Student: The target is an Lrp family DNA-binding transcriptional regulator from the Terrabacteria group: MREILELLEKDSTLGHDTLATMTGRSVAEVTAQVEEWERAGVIRRYKAVVDWEKVDGDSGEVTAFIDVAVTPARGVGFDDVAERIARFDEVLSCYLVSGGHDLRCTVVGPNIRAVSDFVSRKLSTIDRVQATATHFVLKTHKRDGDSFSDPEPDHRLPVTP

The starting minibinder is: NFEEGYNEAIDIIEEYYEEVKKNNPDNPEAVLEFDFKSGNEMTLKFKIGDKEETFDITDDEEQ

Modelled complex:
């Protein structure tokens, strides 16, 4: 059953009949399991991986990494701060990290001013946020396992058993 | 005031970033650092290309 999730994570366009064949299960079993995972929130959603640079070129949105220093509070972890940050639509990711900084986020906006405004006007409203460091992304080569480099010319032979 | 000080700082930063980007379209390195000292006071430091500057942003009453 775990194998179905792995296949869908690599290619979510696989039909239930194809998944059934690849895993040696009936279509009814696959369908019931996928629907259960969707209902239970094991499968959160489906989306396309889009290379926005190819769509917009240099006029696209700006992405930045933001390291957030959080003031420690007795008996209060960082989850409350992280959850408040994660609720902003500009925030694409938010992690509690080890090391000198407490949280690391990614943020998107139409330009560097919009990202700066997010930090100065929204992030700053969170009492325990002491300081931030914003690093603007110059180029995305790979994100979440997805490559954004153009593939090399077709030197690869099809994998044939 | 605080808003005006911030807006002036970010205007300068944006203008310089666009100049650096024009001259180095493939690698306009940019870093912004905020230090929230108190409710009406912050430090904004930028490093873009080879330049870095610090803006101390406060309410106007200390001028």
């Amino acid at each position: 059953m775990r194998e179905i999730l792995e296949l869908l994570e690599k290619d979510s366009t696989l039909g239930h009949d194809t998944l059934a064949t690849m895993t040696g299960r009936s279509v009814a079993e696959v369908t019931a399991q996928v629907e259960e995972w969707e209902r239970a929130g094991v499968i959160r959603r489906y989306k396309a991986v889009v290379d926005w640079e190819k769509v917009d070129g240099d006029s696209g949105e700006v992405t930045a990494f933001i390291d957030v220093a959080v003031t420690p509070a007795r008996g209060v972890g960082f989850d409350d701060v992280a959850e408040r940050i994660a609720r902003f639509d500009e925030v694409l990711s938010c992690y509690l990290v080890s090391g000198g900084h407490d949280l690391r986020c990614t943020v998107v906006g139409p330009n560097i001013r919009a990202v700066s405004d997010f930090v100065s006007r929204k992030l700053s409203t969170i009492d325990r946020v002491q300081a931030t460091a914003t690093h603007f992304v110059l180029k995305t080569h790979k994100r979440d396992g997805d490559s954004f480099s153009d593939p090399e010319p077709d030197h690869r032979l099809p994998v044939t058993p | 005031n605080f808003e005006e000080g911030y807006n002036e700082a970010i205007d300068i930063i944006e203008e310089y970033y666009e100049e650096v980007k024009k001259n180095n379209p493939d690698n306009p390195e940019a870093v912004l650092e905020f230090d929230f000292k108190s409710g009406n006071e912050m430090t904004l430091k930028f490093k873009i290309g080879d330049k870095e500057e610090t803006f101390d942003i406060t309410d106007d009453e200390e001028q």

Where do they meet?

Tutor: The binder's first helix lies against the target helix spanning I112 to S124, and its first strand pairs with target Q130 to F136. All structures and binding effects here are predicted, not measured. Each round is compared with the reference, the best design so far.

Student: Round one makes N27H and F36A. Binder N27 grazes target L138, while F36 pairs backbones with Q130 and packs against it, V119, S124 and V129. Is binding lower or higher?

Tutor: Far lower, by prediction, with no reliable pose. Losing the ring's packing is the likely cause, though N27H may contribute.

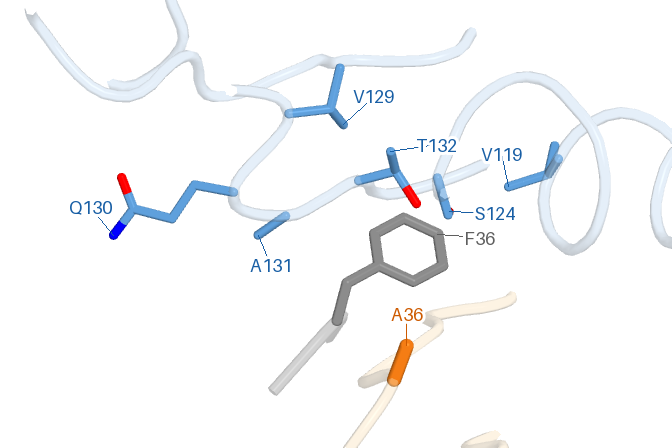
F36A near target V119, S124, V129 and Q130, with the old side chain gray, the new orange and target residues blue. Dashes in these pictures mark polar contacts in a single prediction; the description keeps to bonds found in a majority of the models.

Student: Binder L32 pairs with target T134 and touches F136; F34 pairs with T132 and touches S116, V119 and S120. True or false: L32Y with F34Y strengthens binding.

Tutor: False; predicted binding is far weaker, and no convincing complex forms. Either tyrosine may be too large or polar here.

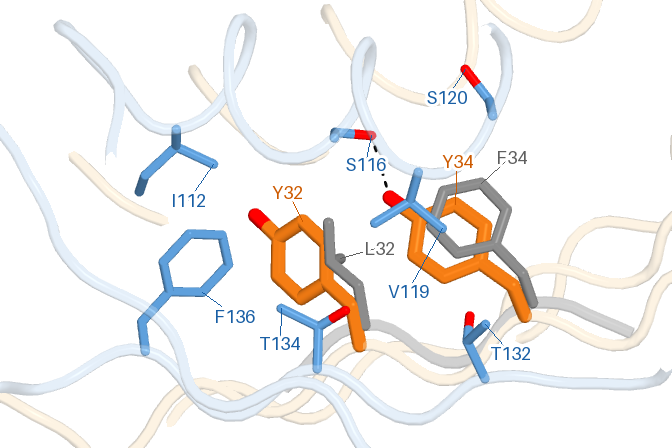
L32Y and F34Y near target S116, V119, T134 and F136.

Student: Binder E14 touches target I112 and forms a salt bridge with R113; P28 brushes L138. Do E14W and P28V impair binding?

Tutor: Yes, modelled binding is impaired. Tryptophan packs against N111, I112 and R113, while valine still brushes L138. The salt bridge and binder N7's hydrogen bond to R113 disappear, which may explain it.

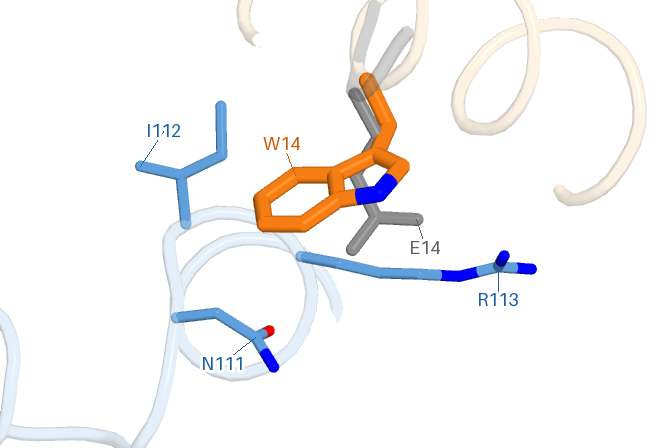
E14W near target N111, I112 and R113.

Student: Binder I10 rests on target R113 and S116, and D35 grazes Q130 and A131. Is I10M with D35P worth pursuing?

Tutor: No, it is predicted to bind far worse. Methionine keeps both contacts, but proline holds none, and binder F36 loses V129. Proline may distort the pairing strand, though neither mutation is isolated.

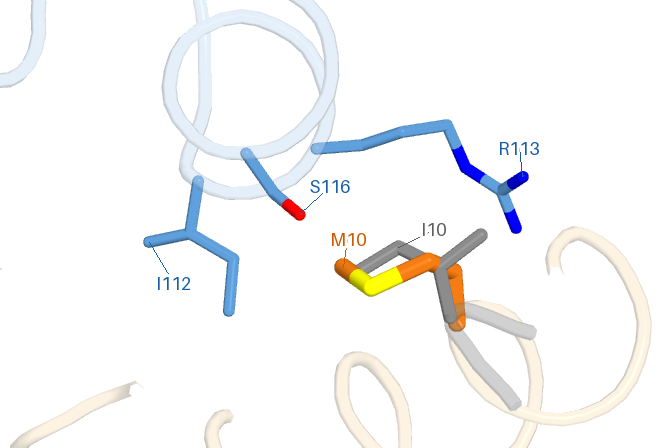
I10M near target I112, R113 and S116.

Student: Does P28I, at the loop position skimming target L138, sacrifice binding strength?

Tutor: No, predicted strength is about preserved. Isoleucine also only skims L138, so the starting design stays the reference.

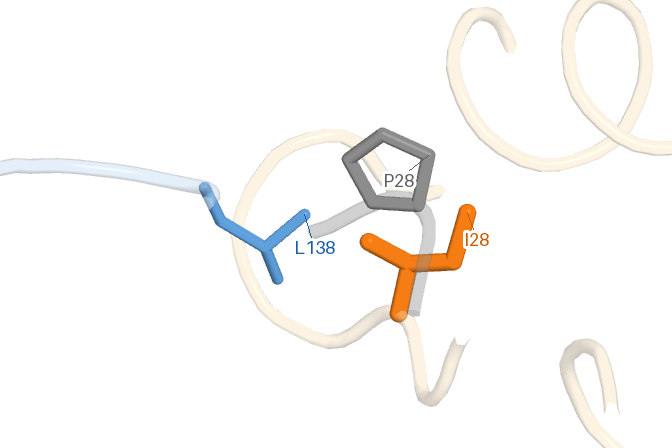
P28I near target L138.

Student: Should L32W, replacing the leucine against target T134 and F136, count as a gain of binding?

Tutor: No, the predicted loss is large, with no dependable pose. There is probably too little room for tryptophan, which would fit the earlier tyrosine result.

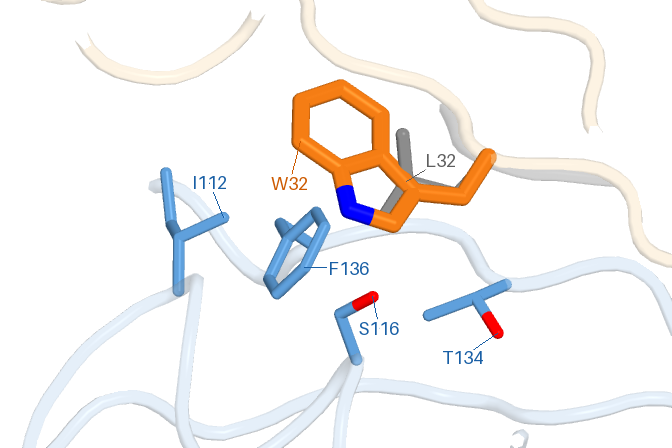
L32W near target I112, S116, T134 and F136.

Student: Back to the proline beside target L138: is binding lower or higher after P28T?

Tutor: Higher, by prediction, so P28T enters the reference. Threonine still only grazes L138, and binder F34 loses S116, so the contacts don't explain the gain.

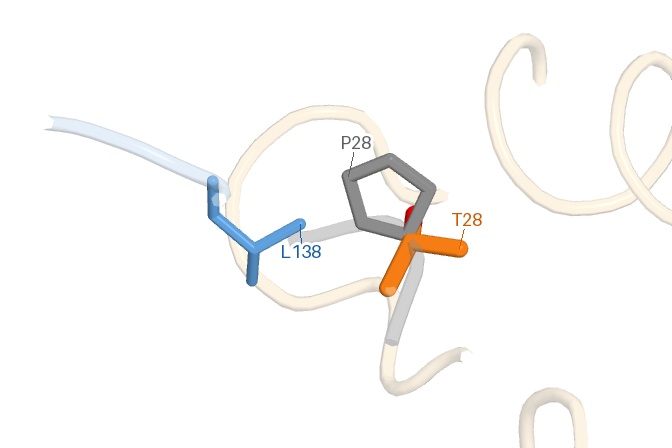
P28T near target L138.

Student: Binder T28 brushes target L138, and E33 lies on A133. True or false: T28I with E33W strengthens binding.

Tutor: False; computed binding is essentially unchanged, and neither is kept. Isoleucine now packs against L138 and tryptophan against A133, but the added hydrophobic bulk apparently brings no net benefit.

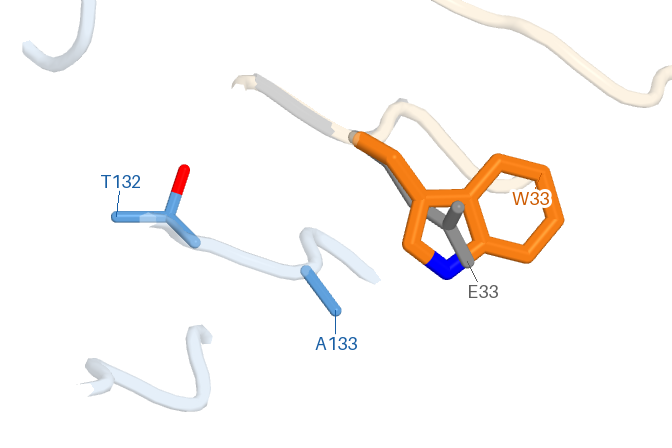
E33W near target T132 and A133.

Student: Binder N1 has no lasting target contact. Does N1G impair binding?

Tutor: Yes, in the prediction. Glycine makes no contact either. Farther away, binder F34 regains S116 and A30 stops packing on F136, but the cause is unclear.

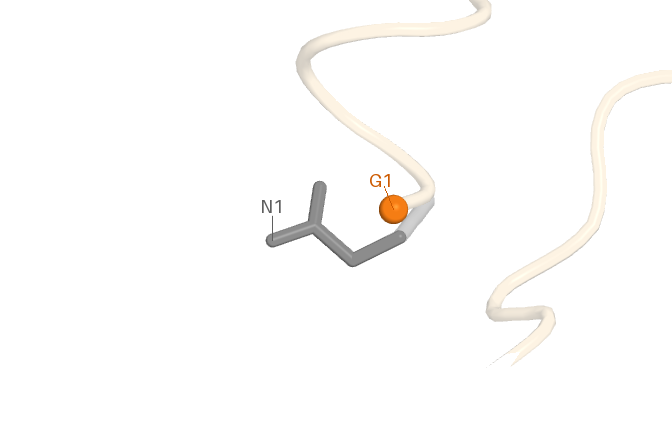
N1G, with no target residue close enough to draw.

Student: Binder Y6 hydrogen-bonds to target S116, D117 and S120, and T28 grazes L138. Is Y6R with T28I worth pursuing?

Tutor: No, it is expected to bind worse. Arginine touches S120 and R121 but loses those hydrogen bonds and puts positive charge beside R121, both plausible costs. Isoleucine packs on L138, while binder A30 unpairs from F136.

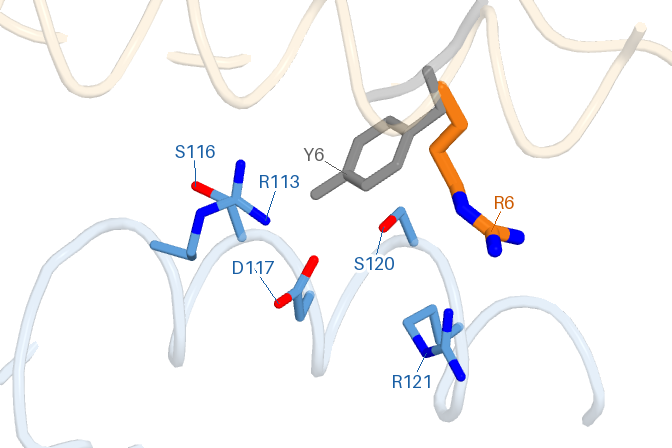
Y6R near target S116, D117, S120 and R121.

Student: Binder E3 forms a salt bridge with target R121, and L32 contacts T134 and F136. Do E3Q and L32P sacrifice strength?

Tutor: Yes, predicted strength falls. Glutamine only brushes R121, proline loses contact, and the pose shifts, bringing binder I13 and Y17 onto F136. Losing the charge and the backbone NH used in strand pairing could both matter.

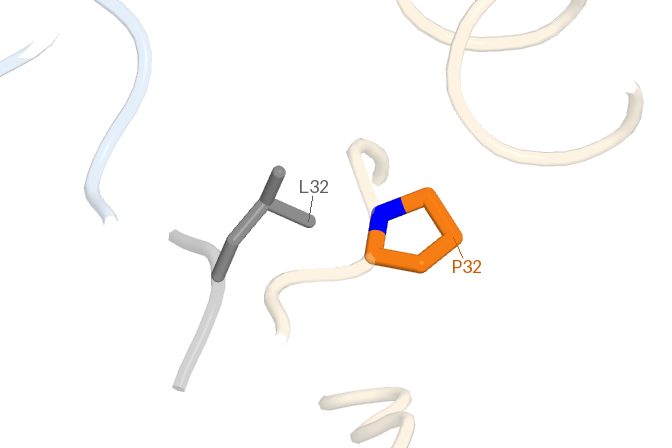
L32P, with the old binder laid onto the new pose and no target residue close enough to draw.

Student: Binder F34 sits on target V119 and S120 and pairs with T132. Is F34R a gain-of-binding variant?

Tutor: No, it loses heavily in the model. Arginine keeps those contacts and adds hydrogen bonds to S116, but binder Y6, N7 and I10 each lose an interaction. A partly buried charge probably costs more than the new bonds repay.

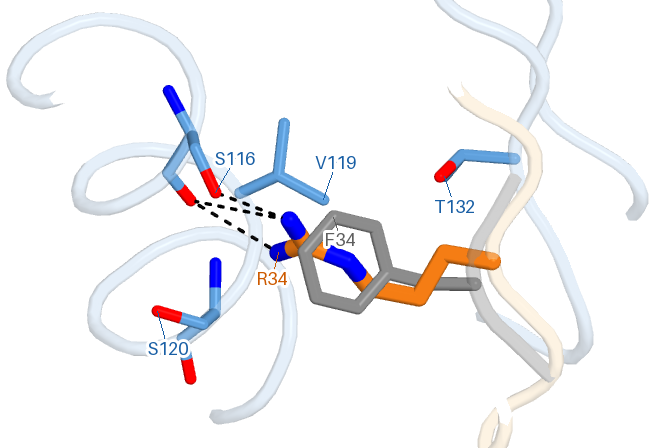
F34R near target S116, V119, S120 and T132.

Student: Binder A30 pairs with and packs on target F136, and E33 touches A133. Is binding lower or higher after A30Q with E33K?

Tutor: Predicted binding is far lower. Both positions keep their contacts, leaving the drop largely unexplained. Crowding at 30 or charge reversal at 33 could be responsible.

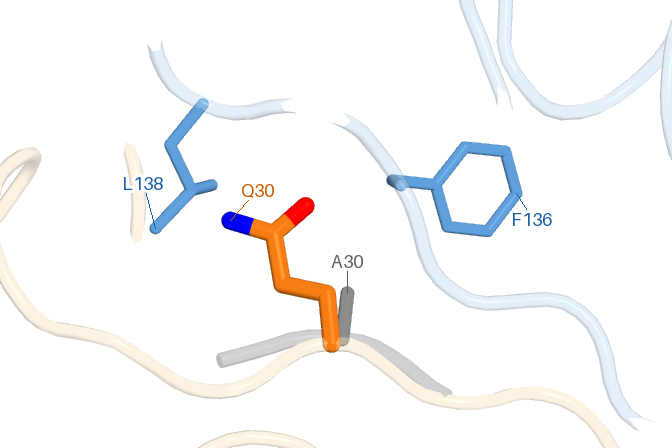
A30Q near target F136 and L138.

Student: Binder I10 touches target R113 and S116; F34 touches V119, S120 and T132. True or false: I10M with F34M strengthens binding.

Tutor: True, predicted binding improves, and both join P28T in the reference. The old contacts hold, M34 reaches S116, and binder Y6 packs on R121. Flexible, nonpolar chains may settle better here, but neither mutation can claim the credit alone.

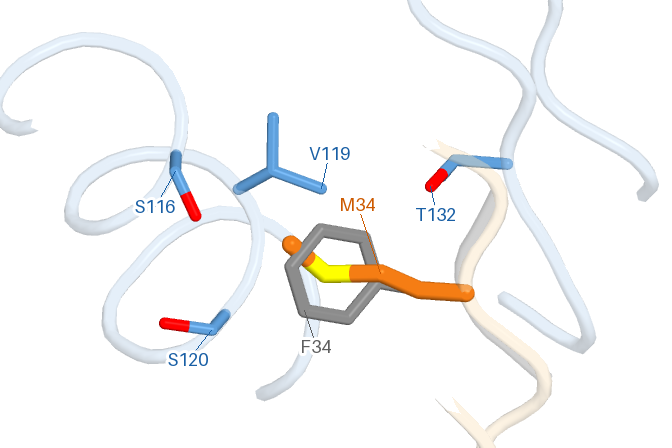
F34M near target S116, V119, S120 and T132.

Student: Does D35F, replacing the aspartate that grazes target Q130 and A131, impair binding?

Tutor: Yes, modelled binding weakens. Phenylalanine packs on A131, while binder A30 stops packing on F136. Aspartate may suit this position better than phenylalanine or proline, though its sparse contacts don't show why.

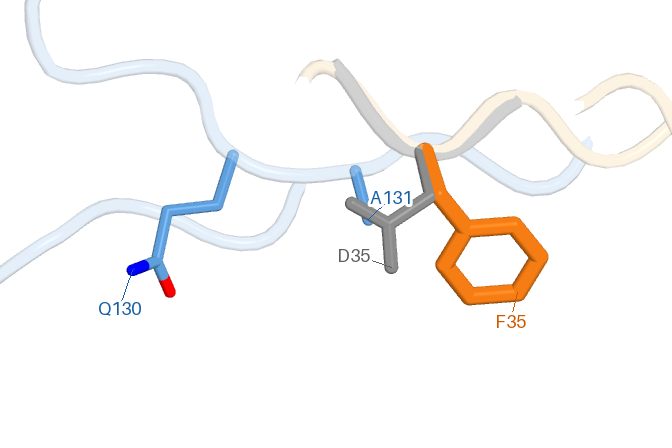
D35F near target Q130 and A131.

Student: Binder E53, in the third strand, makes no steady target contact. Is E53L worth pursuing?

Tutor: Not for binding, which is predicted to stay about the same. Leucine doesn't engage the target either, so the reference stands.

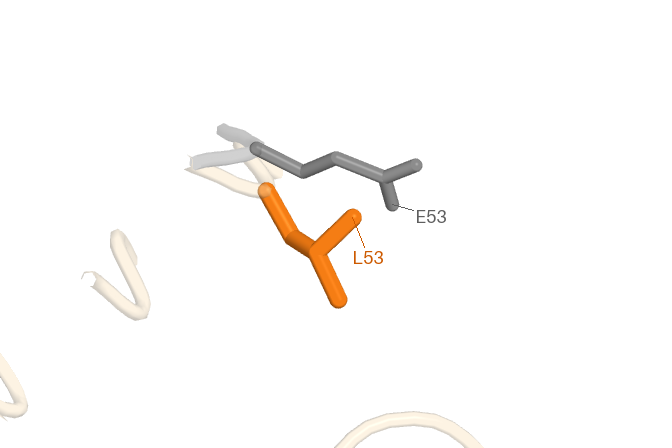
E53L, with no target residue close enough to draw.

Student: Which design is best overall?

Tutor: The one with I10M, P28T and F34M, which has a confidently modelled interface and better predicted binding than the start: NFEEGYNEAMDIIEEYYEEVKKNNPDNTEAVLEMDFKSGNEMTLKFKIGDKEETFDITDDEEQ

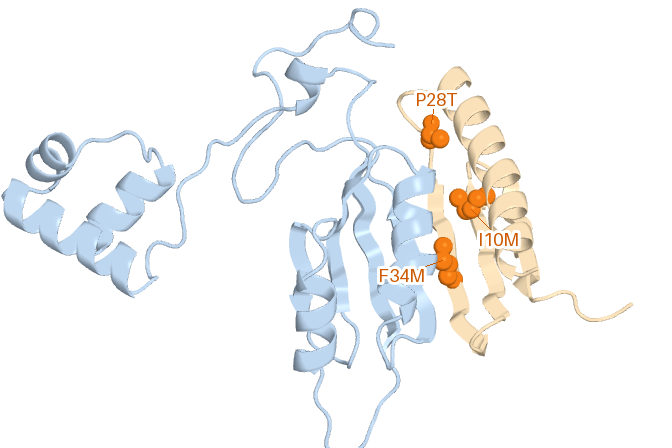
The final complex, with the target pale blue, the binder pale orange and side chains that differ from the start as orange spheres.

Student: What does this target want from a binder?

Tutor: The predictions favor a helix that complements its arginines: acidic binder E3 facing target R121, D11 and E14 facing R113, and N7 hydrogen-bonding to both. Binder Y6 supplies hydrogen bonds to S116, D117 and S120.

They also favor a strand that pairs with the target through binder positions 30, 32, 34 and 36. The best design has small alanine at 30, leucine at 32, methionine at 34 alongside M10 in the helix, and phenylalanine at 36. Threonine at loop position 28 helps for reasons the contacts don't reveal.

The predictions argue against tryptophan at 32, arginine at 34 and phenylalanine at 35. With less certainty, since these came in pairs, they disfavor proline in the strand, shrinking F36, replacing Y6 with arginine and giving up salt bridges.